The target is the DNA/RNA-binding protein Alba-like from Aphidomorpha.

Target sequence: MSSLAASSETALVKEVFVSLKTPLKCHISRAVKHLELDNSILILNGLGKAIKNTIEIALQLQEKFQDTIIFDIQTSTAEIKDILEPLNEDDDYEGRTRSLSSIHIKISK

Starting nanobody binder, numbered sequentially along the chain: QVQLQESGGGLVQPGGSLRLSCAASGTSSIIFLNGWYRQAPGKERELVASITSVDITNYAESVEGRFTISRDNVKNTLYLQMNSLKPEDTAMYYCRDDPEGSWGQGTQVTVSS

Computed backbone of the complex, before any changes:
Amino acid sequence: MSSLAASSETALVKEVFVSLKTPLKCHISRAVKHLELDNSILILNGLGKAIKNTIEIALQLQEKFQDTIIFDIQTSTAEIKDILEPLNEDDDYEGRTRSLSSIHIKISK
Amino acid sequence: QVQLQESGGGLVQPGGSLRLSCAASGTSSIIFLNGWYRQAPGKERELVASITSVDITNYAESVEGRFTISRDNVKNTLYLQMNSLKPEDTAMYYCRDDPEGSWGQGTQVTVSS
């Protein structure tokens, strides 16, 4: 055991923004590896269409780790400023504000 | 394309304070402003402070206790409160976002007597 391990008593935090382009198995495999570390925290963020997959990952982690992990789930609404690129540089750029739902799942021991 | 704009830098005496701000605009992609980095001349860019979507913070050892990172989720604006500034804090400061990982042009902080 090194002095670095002792000086890093803060939790080992990993934050993931779940991608629909990444296979679900890859997200789960990486999450499992992190949660096997002592004093680990994993944060899964699902934005919009990614919410379903984010929940699915969490459910599979619950199946694997059972009562050894704790979930803290928060939802939020984010305001997104869409800057639509004008076809002509001389046109006014268009800013649009819309709301997007998100889920934030904190997983700890 | 996400565009990040840092502000609030300046010239300050040792022991002084500054508050940096970062705002984002750009594409329709959702982003989270996640941290502050700094780069002194001739050195590599280093993490100063980070904050997660659930407000877990982390600080470089050299700034812990002196700097505070925060985010206004309504305005989607990231802040860095810098107290007890030292000459070694002199650097260009950059904010960063997730998931795109963009950088702005930075804001200069200069601490000199």
């Amino acid at each position: 055991m090194s002095s670095l391990a002792a000086s890093s008593e803060t939790a080992l935090v990993k934050e993931v923004f779940v991608s629909l382009k990444t296979p679900l198995k890859c997200h789960i495999s990486r999450a499992v590896k992190h949660l096997e570390l002592d004093n680990s925290i994993l944060i899964l963020n699902g934005l919009g269409k990614a919410i379903k997959n984010t929940i699915e990952i969490a459910l599979q982690l619950q199946e694997k780790f059972q009562d050894t992990i704790i979930f803290d789930i928060q939802t939020s609404t984010a305001e997104i400023k869409d800057i639509l690129e004008p076809l002509n540089e001389d046109d006014d750029y268009e800013g649009r504000t819309r709301s997007l739902s998100s889920i934030h799942i904190k997983i700890s021991k | 394309q996400v565009q990040l704009q840092e502000s609030g830098g300046g010239l300050v005496q040792p022991g002084g304070s500054l508050r940096l701000s970062c705002a984002a605009s750009g594409t329709s992609s959702i982003i989270f402003l996640n941290g502050w980095y700094r780069q002194a001349p001739g050195k590599e860019r280093e993490l100063v402070a980070s904050i997660t979507s659930v407000d877990i913070t982390n600080y470089a050892e050299s700034v812990e206790g002196r700097f505070t990172i925060s985010r206004d989720n309504v305005k989607n604006t990231l802040y860095l409160q810098m107290n007890s500034l030292k000459p070694e804090d002199t650097a260009m400061y950059y904010c960063r976002d997730d998931p795109e990982g963009s950088w702005g042009q930075g804001t200069q902080v200069t601490v000199s007597s």

All structures and binding effects described here come from computational prediction, not laboratory measurement.

Would you expect the binder substitutions G26S, S28A and V54A to destabilise the complex?

Prediction: Yes, it is likely destabilised severely, and no reliable binding arrangement emerges. In the parent, here the starting design, CDR1 residue G26 grazes target K81, D82 and I83, and the S28 backbone hydrogen-bonds to target R98. In CDR2, V54 rests against target I43. Alanine may cover I43 poorly, or serine may restrict the loop where glycine lets it bend, but the effects cannot be separated.

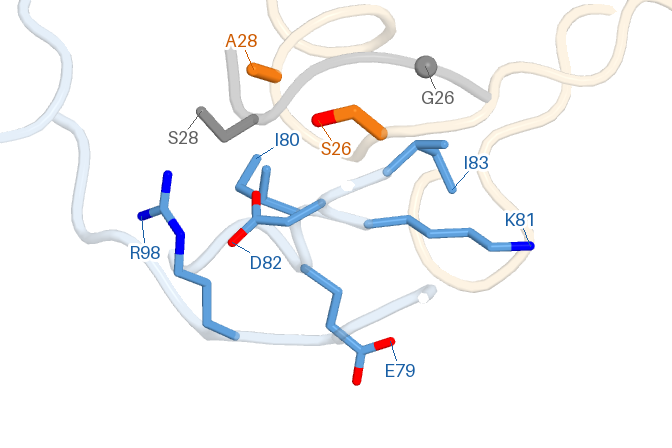
G26S and S28A overlaid on the parent's pose near target K81, D82, I83 and R98, with old side chains gray, new ones orange and target residues blue. These views use one predicted model apiece and draw its polar contacts as dashes; the text goes by what most predictions agree on, which may be fewer bonds.

Is the I56Q variant predicted to bind the target more strongly?

Prediction: No, it appears to bind far more weakly, with no dependable placement on the target. Binder I56, in CDR2, only brushes target V13, I41, I43 and K106. Three of these are hydrophobic, so the polar amide of glutamine may be a poor match even at such light contact.

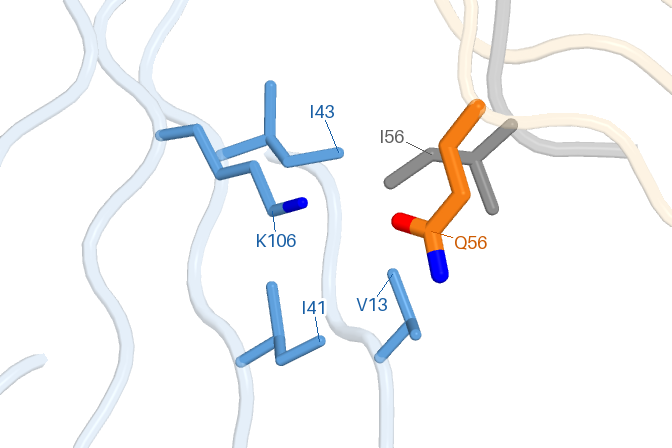
I56Q beside target V13, I41, I43 and K106.

After F32Y, T52R and S53I, how well does this binder bind?

Prediction: Probably much less well than before, and its position becomes uncertain. The parent's F32 lies against target F17 and H104, T52 against target E15 and I43, and S53 hydrogen-bonds to target E15, N45 and H104. Isoleucine lacks the hydroxyl for that network, and all three replacements add bulk. Lost bonds and crowding are both plausible causes.

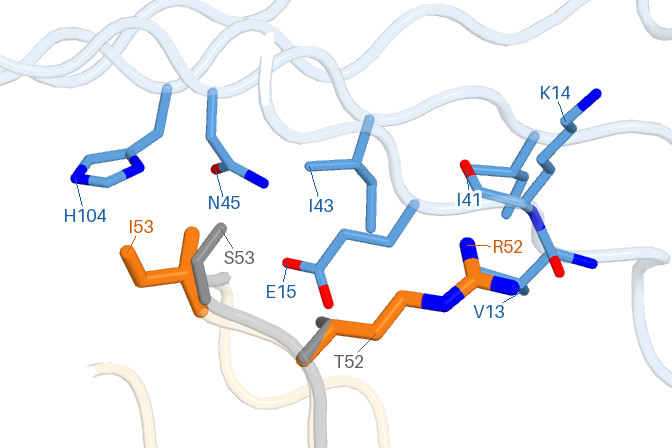
S53I and T52R overlaid on the parent's pose near target E15, I43, N45 and H104.

True or false: compared with the parent, I56E changes binding very little.

Prediction: False; modelled binding deteriorates sharply, leaving no trustworthy pose. Glutamate puts a charge beside target V13, I41 and I43, and nearby target K106 apparently does not compensate. Since uncharged glutamine also fares badly, the likely problem is the exchange of a hydrophobic side chain for a polar one.

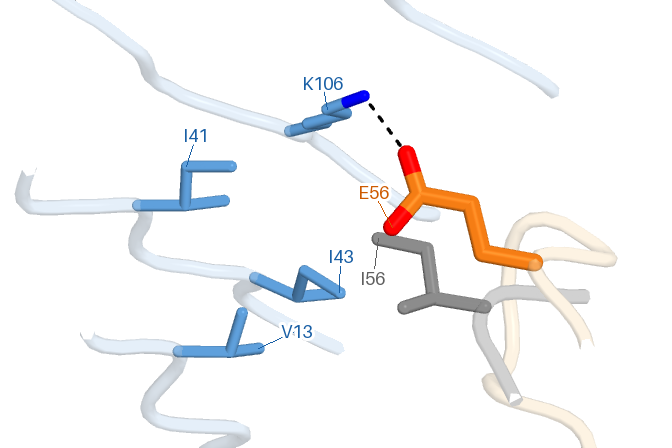
I56E beside target V13, I41, I43 and K106.

Is the combination of I30E, F32M and I56V harmful or helpful to the complex?

Prediction: Very harmful; the binder has no well-defined placement. In the parent, CDR1 residue I30 sits against target L47, I80 and L100, an oily patch where a carboxylate would shed water with little in return. F32M also removes the ring next to target F17, and I56V shortens a hydrophobic side chain, so any of the three may contribute.

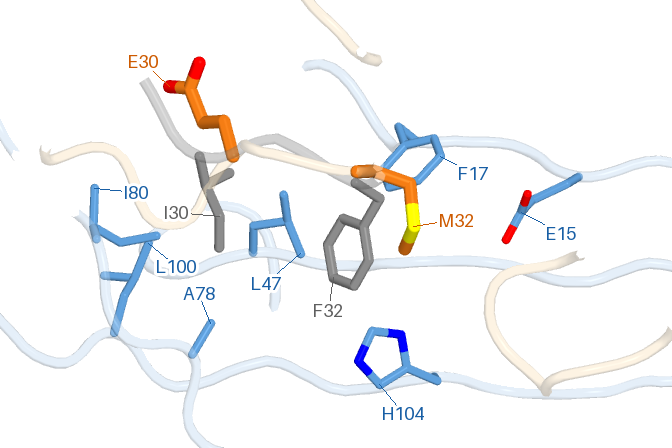
I30E and F32M overlaid on the parent's pose near target F17, L47, I80, L100 and H104.

Choose one label for D98A: beneficial, detrimental, or neutral.

Prediction: Beneficial. Binder D98, in CDR3, touches target F17 but holds its negative charge close to target E15. Alanine keeps the F17 contact without that repulsion, which probably explains the gain. Elsewhere, binder I31 now meets target I80 and binder V54 meets target K106, while binder I30 loses target L100. This variant becomes the parent.

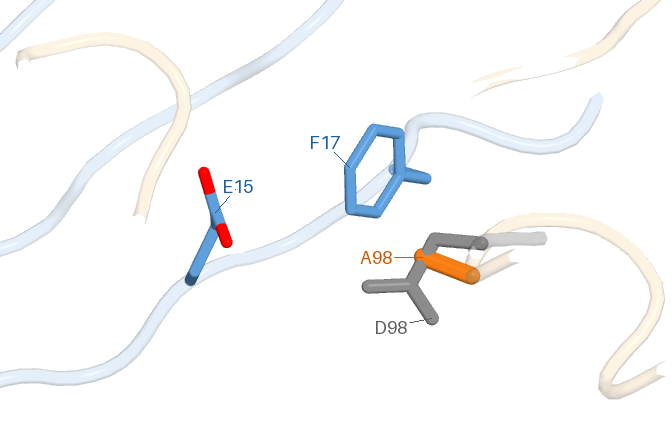
D98A beside target E15 and F17.

Would you expect V54E to destabilise the complex?

Prediction: Yes, it is likely destabilised greatly, with no credible pose remaining. Binder V54 lies against target I43 and K106. Glutamate could in principle pair with the lysine, but the result suggests that nonpolar contact with I43 and the lysine's hydrocarbon stem is worth more.

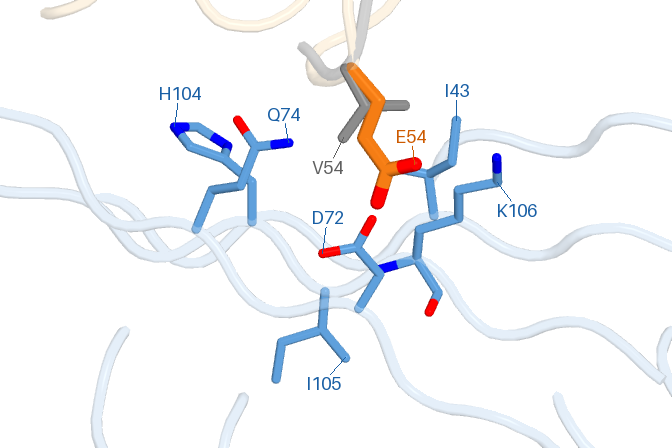
V54E overlaid on the parent's pose near target I43, H104 and K106.

Is the variant with F32V, N34Y and I56V predicted to bind more strongly?

Prediction: No, it appears to bind far more weakly and cannot be placed with confidence. The parent's F32 covers target F17 and L47, while N34 just reaches target E15 and I56 skims target I43. The two valines reduce hydrophobic surface, and tyrosine may crowd the space near E15, though no single cause is isolated.

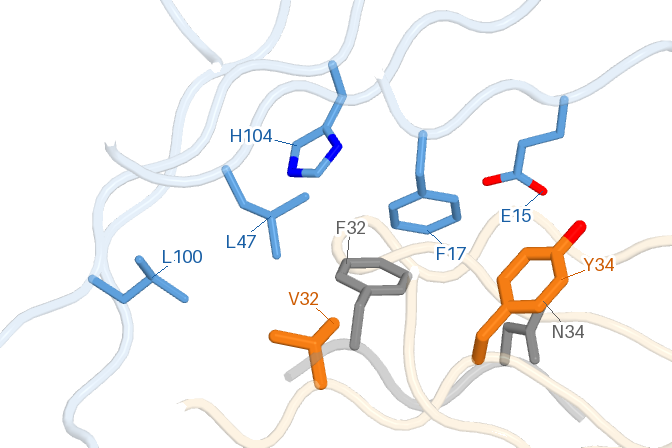
F32V and N34Y near target E15, F17 and L47.

After G26Y, T27Q and V54A, how well does this binder bind?

Prediction: Probably far less well, with no settled position on the target. The parent's G26 and T27 lightly touch target D82, with G26 also near target K81, and V54 contacts target I43 and K106. Like the first variant, this one both replaces the glycine and trims the valine, so either could be responsible, as could the glutamine.

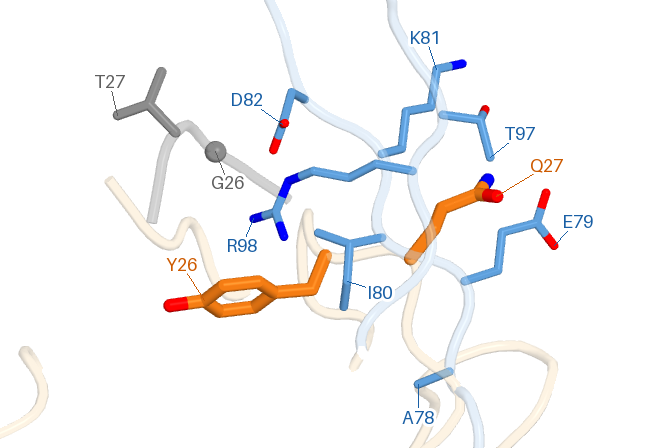
G26Y and T27Q overlaid on the parent's pose near target I80, K81 and D82.

True or false: together, S28D, D55G and N58R change binding very little.

Prediction: False; computed binding improves. The backbone at binder position 28 switches its hydrogen bond from target R98 to target D82, and the backbone of binder S29 takes up R98. The new aspartate sits near the like-charged D82, and CDR2 positions 55 and 58 make no lasting target contact before or after, so the contacts do not clearly explain the gain. All three substitutions are carried forward.

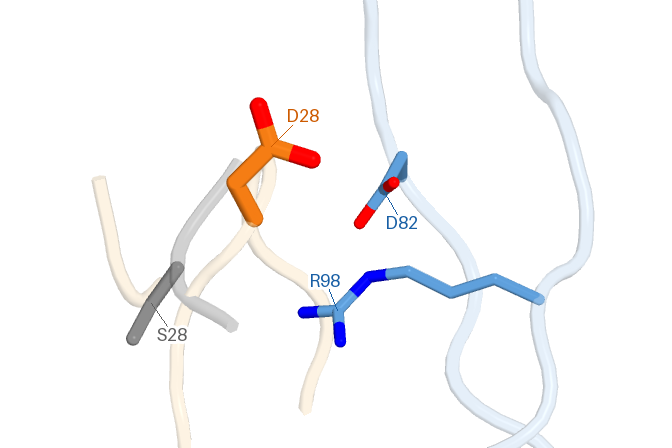
S28D near target D82 and R98, with the old binder overlaid on the new pose.

Are I31V, T57I and P99L, taken together, harmful or helpful to the complex?

Prediction: Helpful. Binder position 31 gives up its contact with target I80, position 57 stays clear of the target, and L99 in CDR3 lies against target F17 as proline did.

The clearer changes are elsewhere in CDR1. Binder G26 moves its backbone pairing from target K81 to I83, and binder D28 forms a salt bridge with target R98. Binder S29 trades its bond to R98 for one to the K81 backbone, and binder S25 loses contact with K81. This resettling may underlie the gain, though it cannot be assigned to one substitution. The variant becomes the new parent.

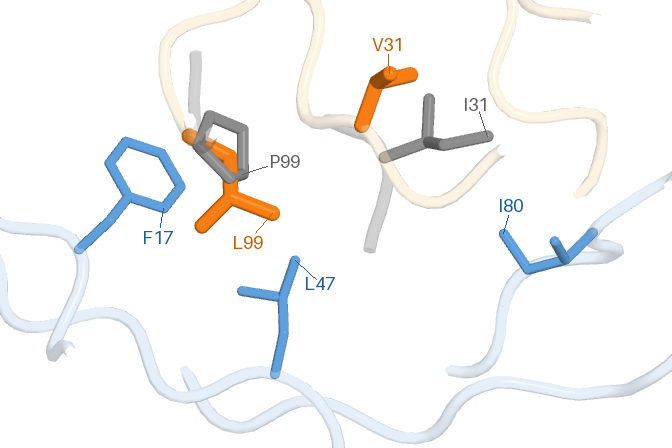
P99L and I31V near target F17, L47 and I80.

Choose one label for D28S, G55D and A98D together: beneficial, detrimental, or neutral.

Prediction: Strongly detrimental. All three restore starting residues. Binder S28 hydrogen-bonds to target D82 but cannot keep the salt bridge with target R98, binder D98 again brings negative charge near target E15, and position 55 still has no stable contact. Binder G26 loses its pairing with target I83, and binder S29 loses two bonds to target K81 and D82. A new bond from binder R58 to the target A11 backbone evidently does not make up for this.

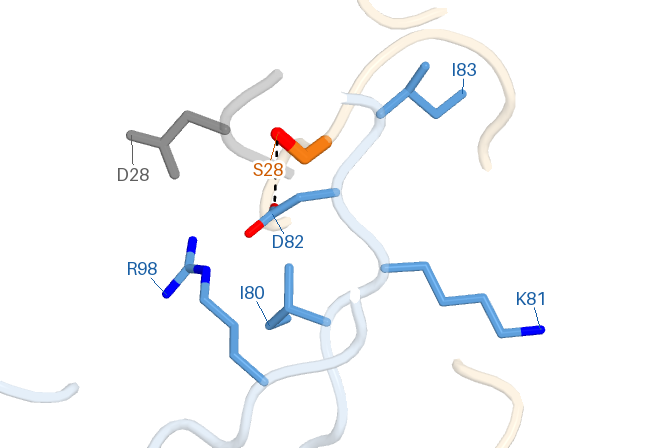
D28S near target K81, D82, I83 and R98.

Would you expect G26K, S53Y and A98W to destabilise the complex?

Prediction: Yes, it is likely destabilised heavily, and the pose becomes unreliable. Three small binder residues become large ones: G26 at the backbone pairing with target I83, S53 among target E15, N45 and H104, and A98 against target F17. Crowding is plausible at each site, and tyrosine's hydroxyl probably lies too far out to replace serine's.

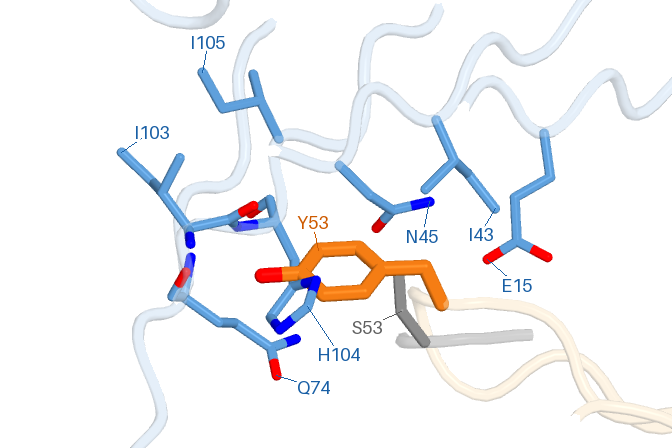
S53Y overlaid on the parent's pose near target E15, I43, N45 and H104.

Is the N34T variant predicted to bind more strongly?

Prediction: No, it appears comparable. Binder N34, in CDR1, makes only glancing contact with target E15, whereas threonine rests against target F17. Binder F32, A98 and L99 already touch that ring, so one more contact may add little. The parent keeps N34.

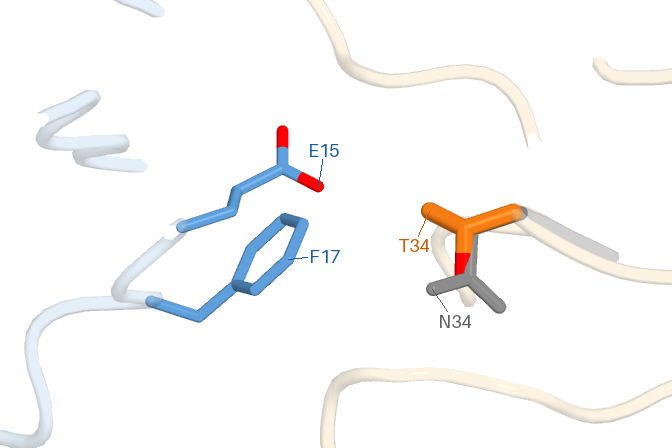
N34T beside target E15 and F17.

After D28W, I30L and T52R, how well does this binder bind?

Prediction: Probably much worse, with no convincing pose. Tryptophan cannot reproduce the salt bridge from binder D28 to target R98. Leucine reshapes the side chain that fits against target I80, R98 and L100, and arginine may be too long for the place T52 occupies against target E15 and I43. Both T52R variants fare badly despite the nearby acid, but each carries other changes.

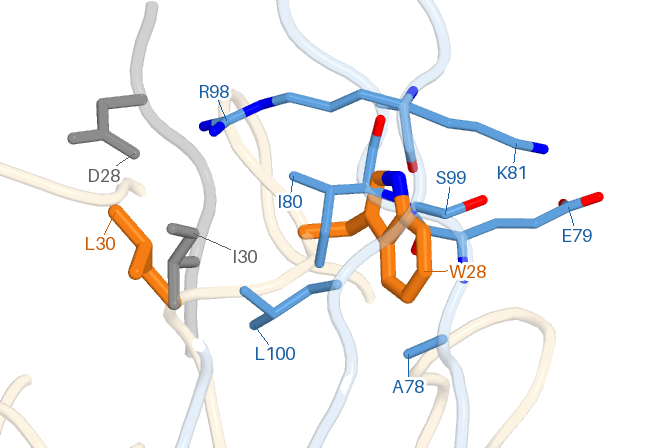
I30L and D28W overlaid on the parent's pose near target I80, K81, R98 and L100.

True or false: G26V, S29L and F32P together change binding very little.

Prediction: False; modelled binding deteriorates greatly, and the binder shifts on the target. V26 loses the backbone pairing with target I83. L29 merely grazes target I80 and R98, where serine hydrogen-bonded to target K81 and D82. P32 still touches target F17 and adds L47. New hydrogen bonds from the binder D28 backbone to target R98 and from binder N34 to target E15 seem a poor exchange for the lost CDR1 network.

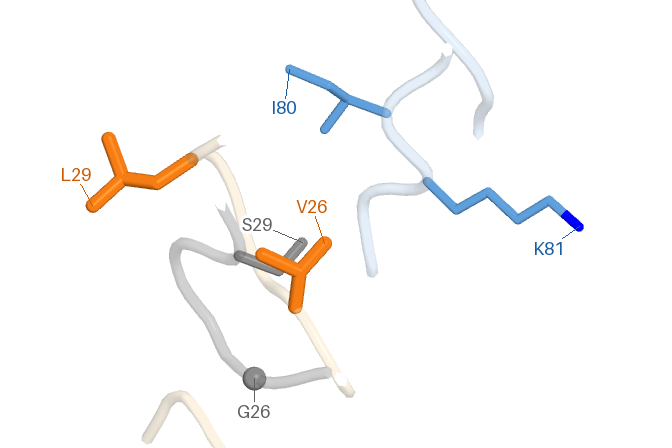
S29L and G26V near target I80 and K81, with the old binder overlaid on the new pose.

Is the set D28Q, S29R and F32L harmful or helpful to the complex?

Prediction: Very harmful; no clear binding arrangement is found. Glutamine removes the charge that pairs with target R98, arginine replaces the short serine bonded to target K81 and D82, and leucine removes the aromatic ring against target F17. The added positive charge might attract D82, but it could also be repelled by K81 and R98.

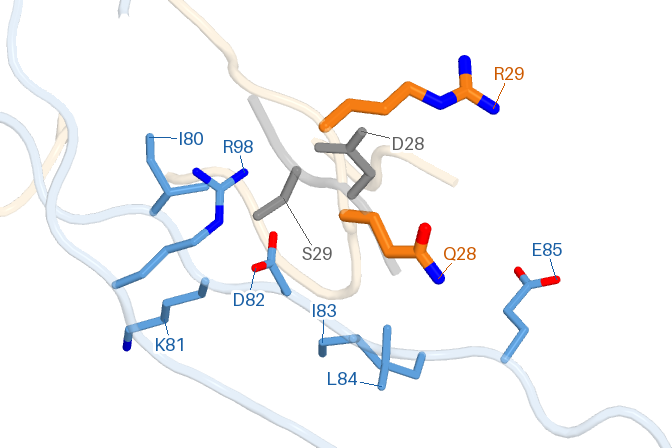
D28Q and S29R near target K81, D82, I83 and R98.

Choose one label for G26Y, D28Y and T52V together: beneficial, detrimental, or neutral.

Prediction: Strongly detrimental, with the binder's placement left in doubt. The tyrosines add bulk where the parent pairs with target I83 and forms its salt bridge with target R98. Valine keeps threonine's shape against target E15 and I43 but lacks its hydroxyl. The CDR1 changes look more disruptive, although T52V is never tested alone.

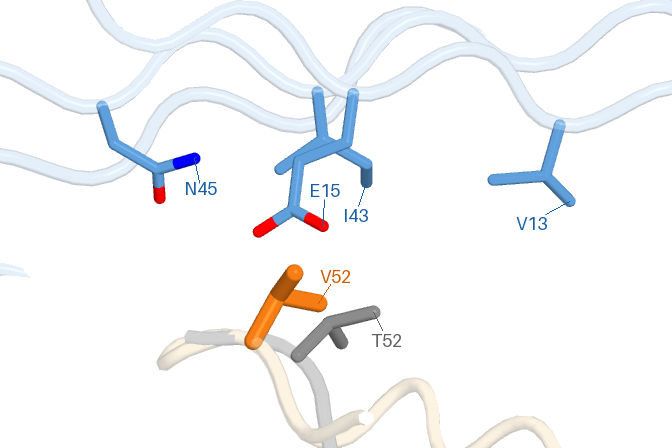
T52V near target V13, E15, I43 and N45.

Would you expect T27K, F32M and L99V to destabilise the complex?

Prediction: Yes, it is likely destabilised a great deal. Binder T27 rests against target E85, but lysine forms no salt bridge there and only brushes target D82. M32 and V99 both still touch target F17, and binder I30 gains target L47. However, the G26 pairing with target I83, the D28 salt bridge with target R98 and an S29 bond to target D82 all disappear. The loss may therefore come from CDR1 slipping out of place.

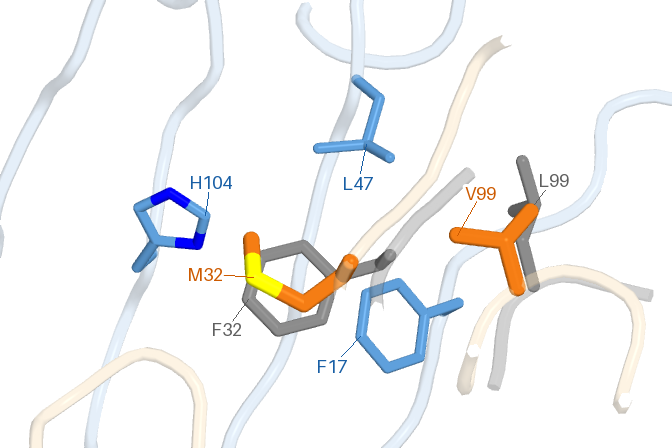
F32M and L99V near target F17, L47 and H104.

The best design overall carries S28D, I31V, D55G, T57I, N58R, D98A and P99L. It has a confidently modelled interface and is predicted to bind far better than the starting nanobody.

Final sequence: QVQLQESGGGLVQPGGSLRLSCAASGTDSIVFLNGWYRQAPGKERELVASITSVGIIRYAESVEGRFTISRDNVKNTLYLQMNSLKPEDTAMYYCRDALEGSWGQGTQVTVSS

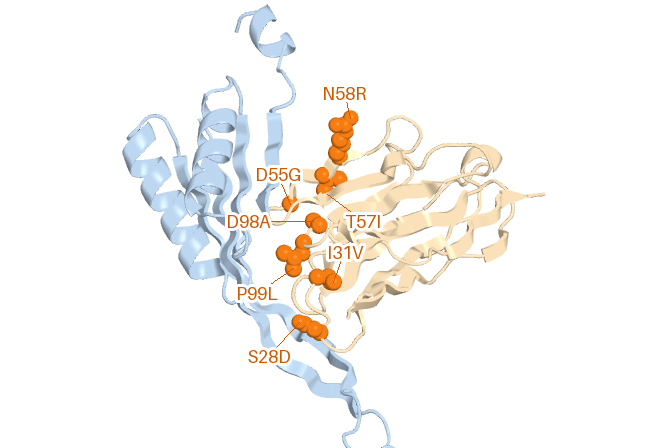
The final complex, with the target pale blue, the binder pale orange and side chains that differ from the start as orange spheres.

The predictions favor a binder that follows the target strand from E79 to I83 with hydrogen bonds. Binder G26 pairs backbone to backbone with target I83, as does framework residue V74 with target E79. A small hydroxyl side chain at binder position 29 bonds to target K81 and D82, an aspartate at 28 pairs with target R98, and isoleucine at 30 covers target I80 and L100. Variants that add bulk here all score poorly, though always with several substitutions at once.

On the neighbouring surface, the predictions favor compact T52 and S53 beside target E15, with the serine also bonding to target N45 and H104. They favor hydrophobic side chains at binder positions 54 and 56 over target V13, I41 and I43, and nonpolar F32, A98 and L99 around target F17. The clearest things to avoid, each supported by a single substitution, are an acid at binder position 98 near target E15, glutamate at 54, and a polar or acidic side chain at 56.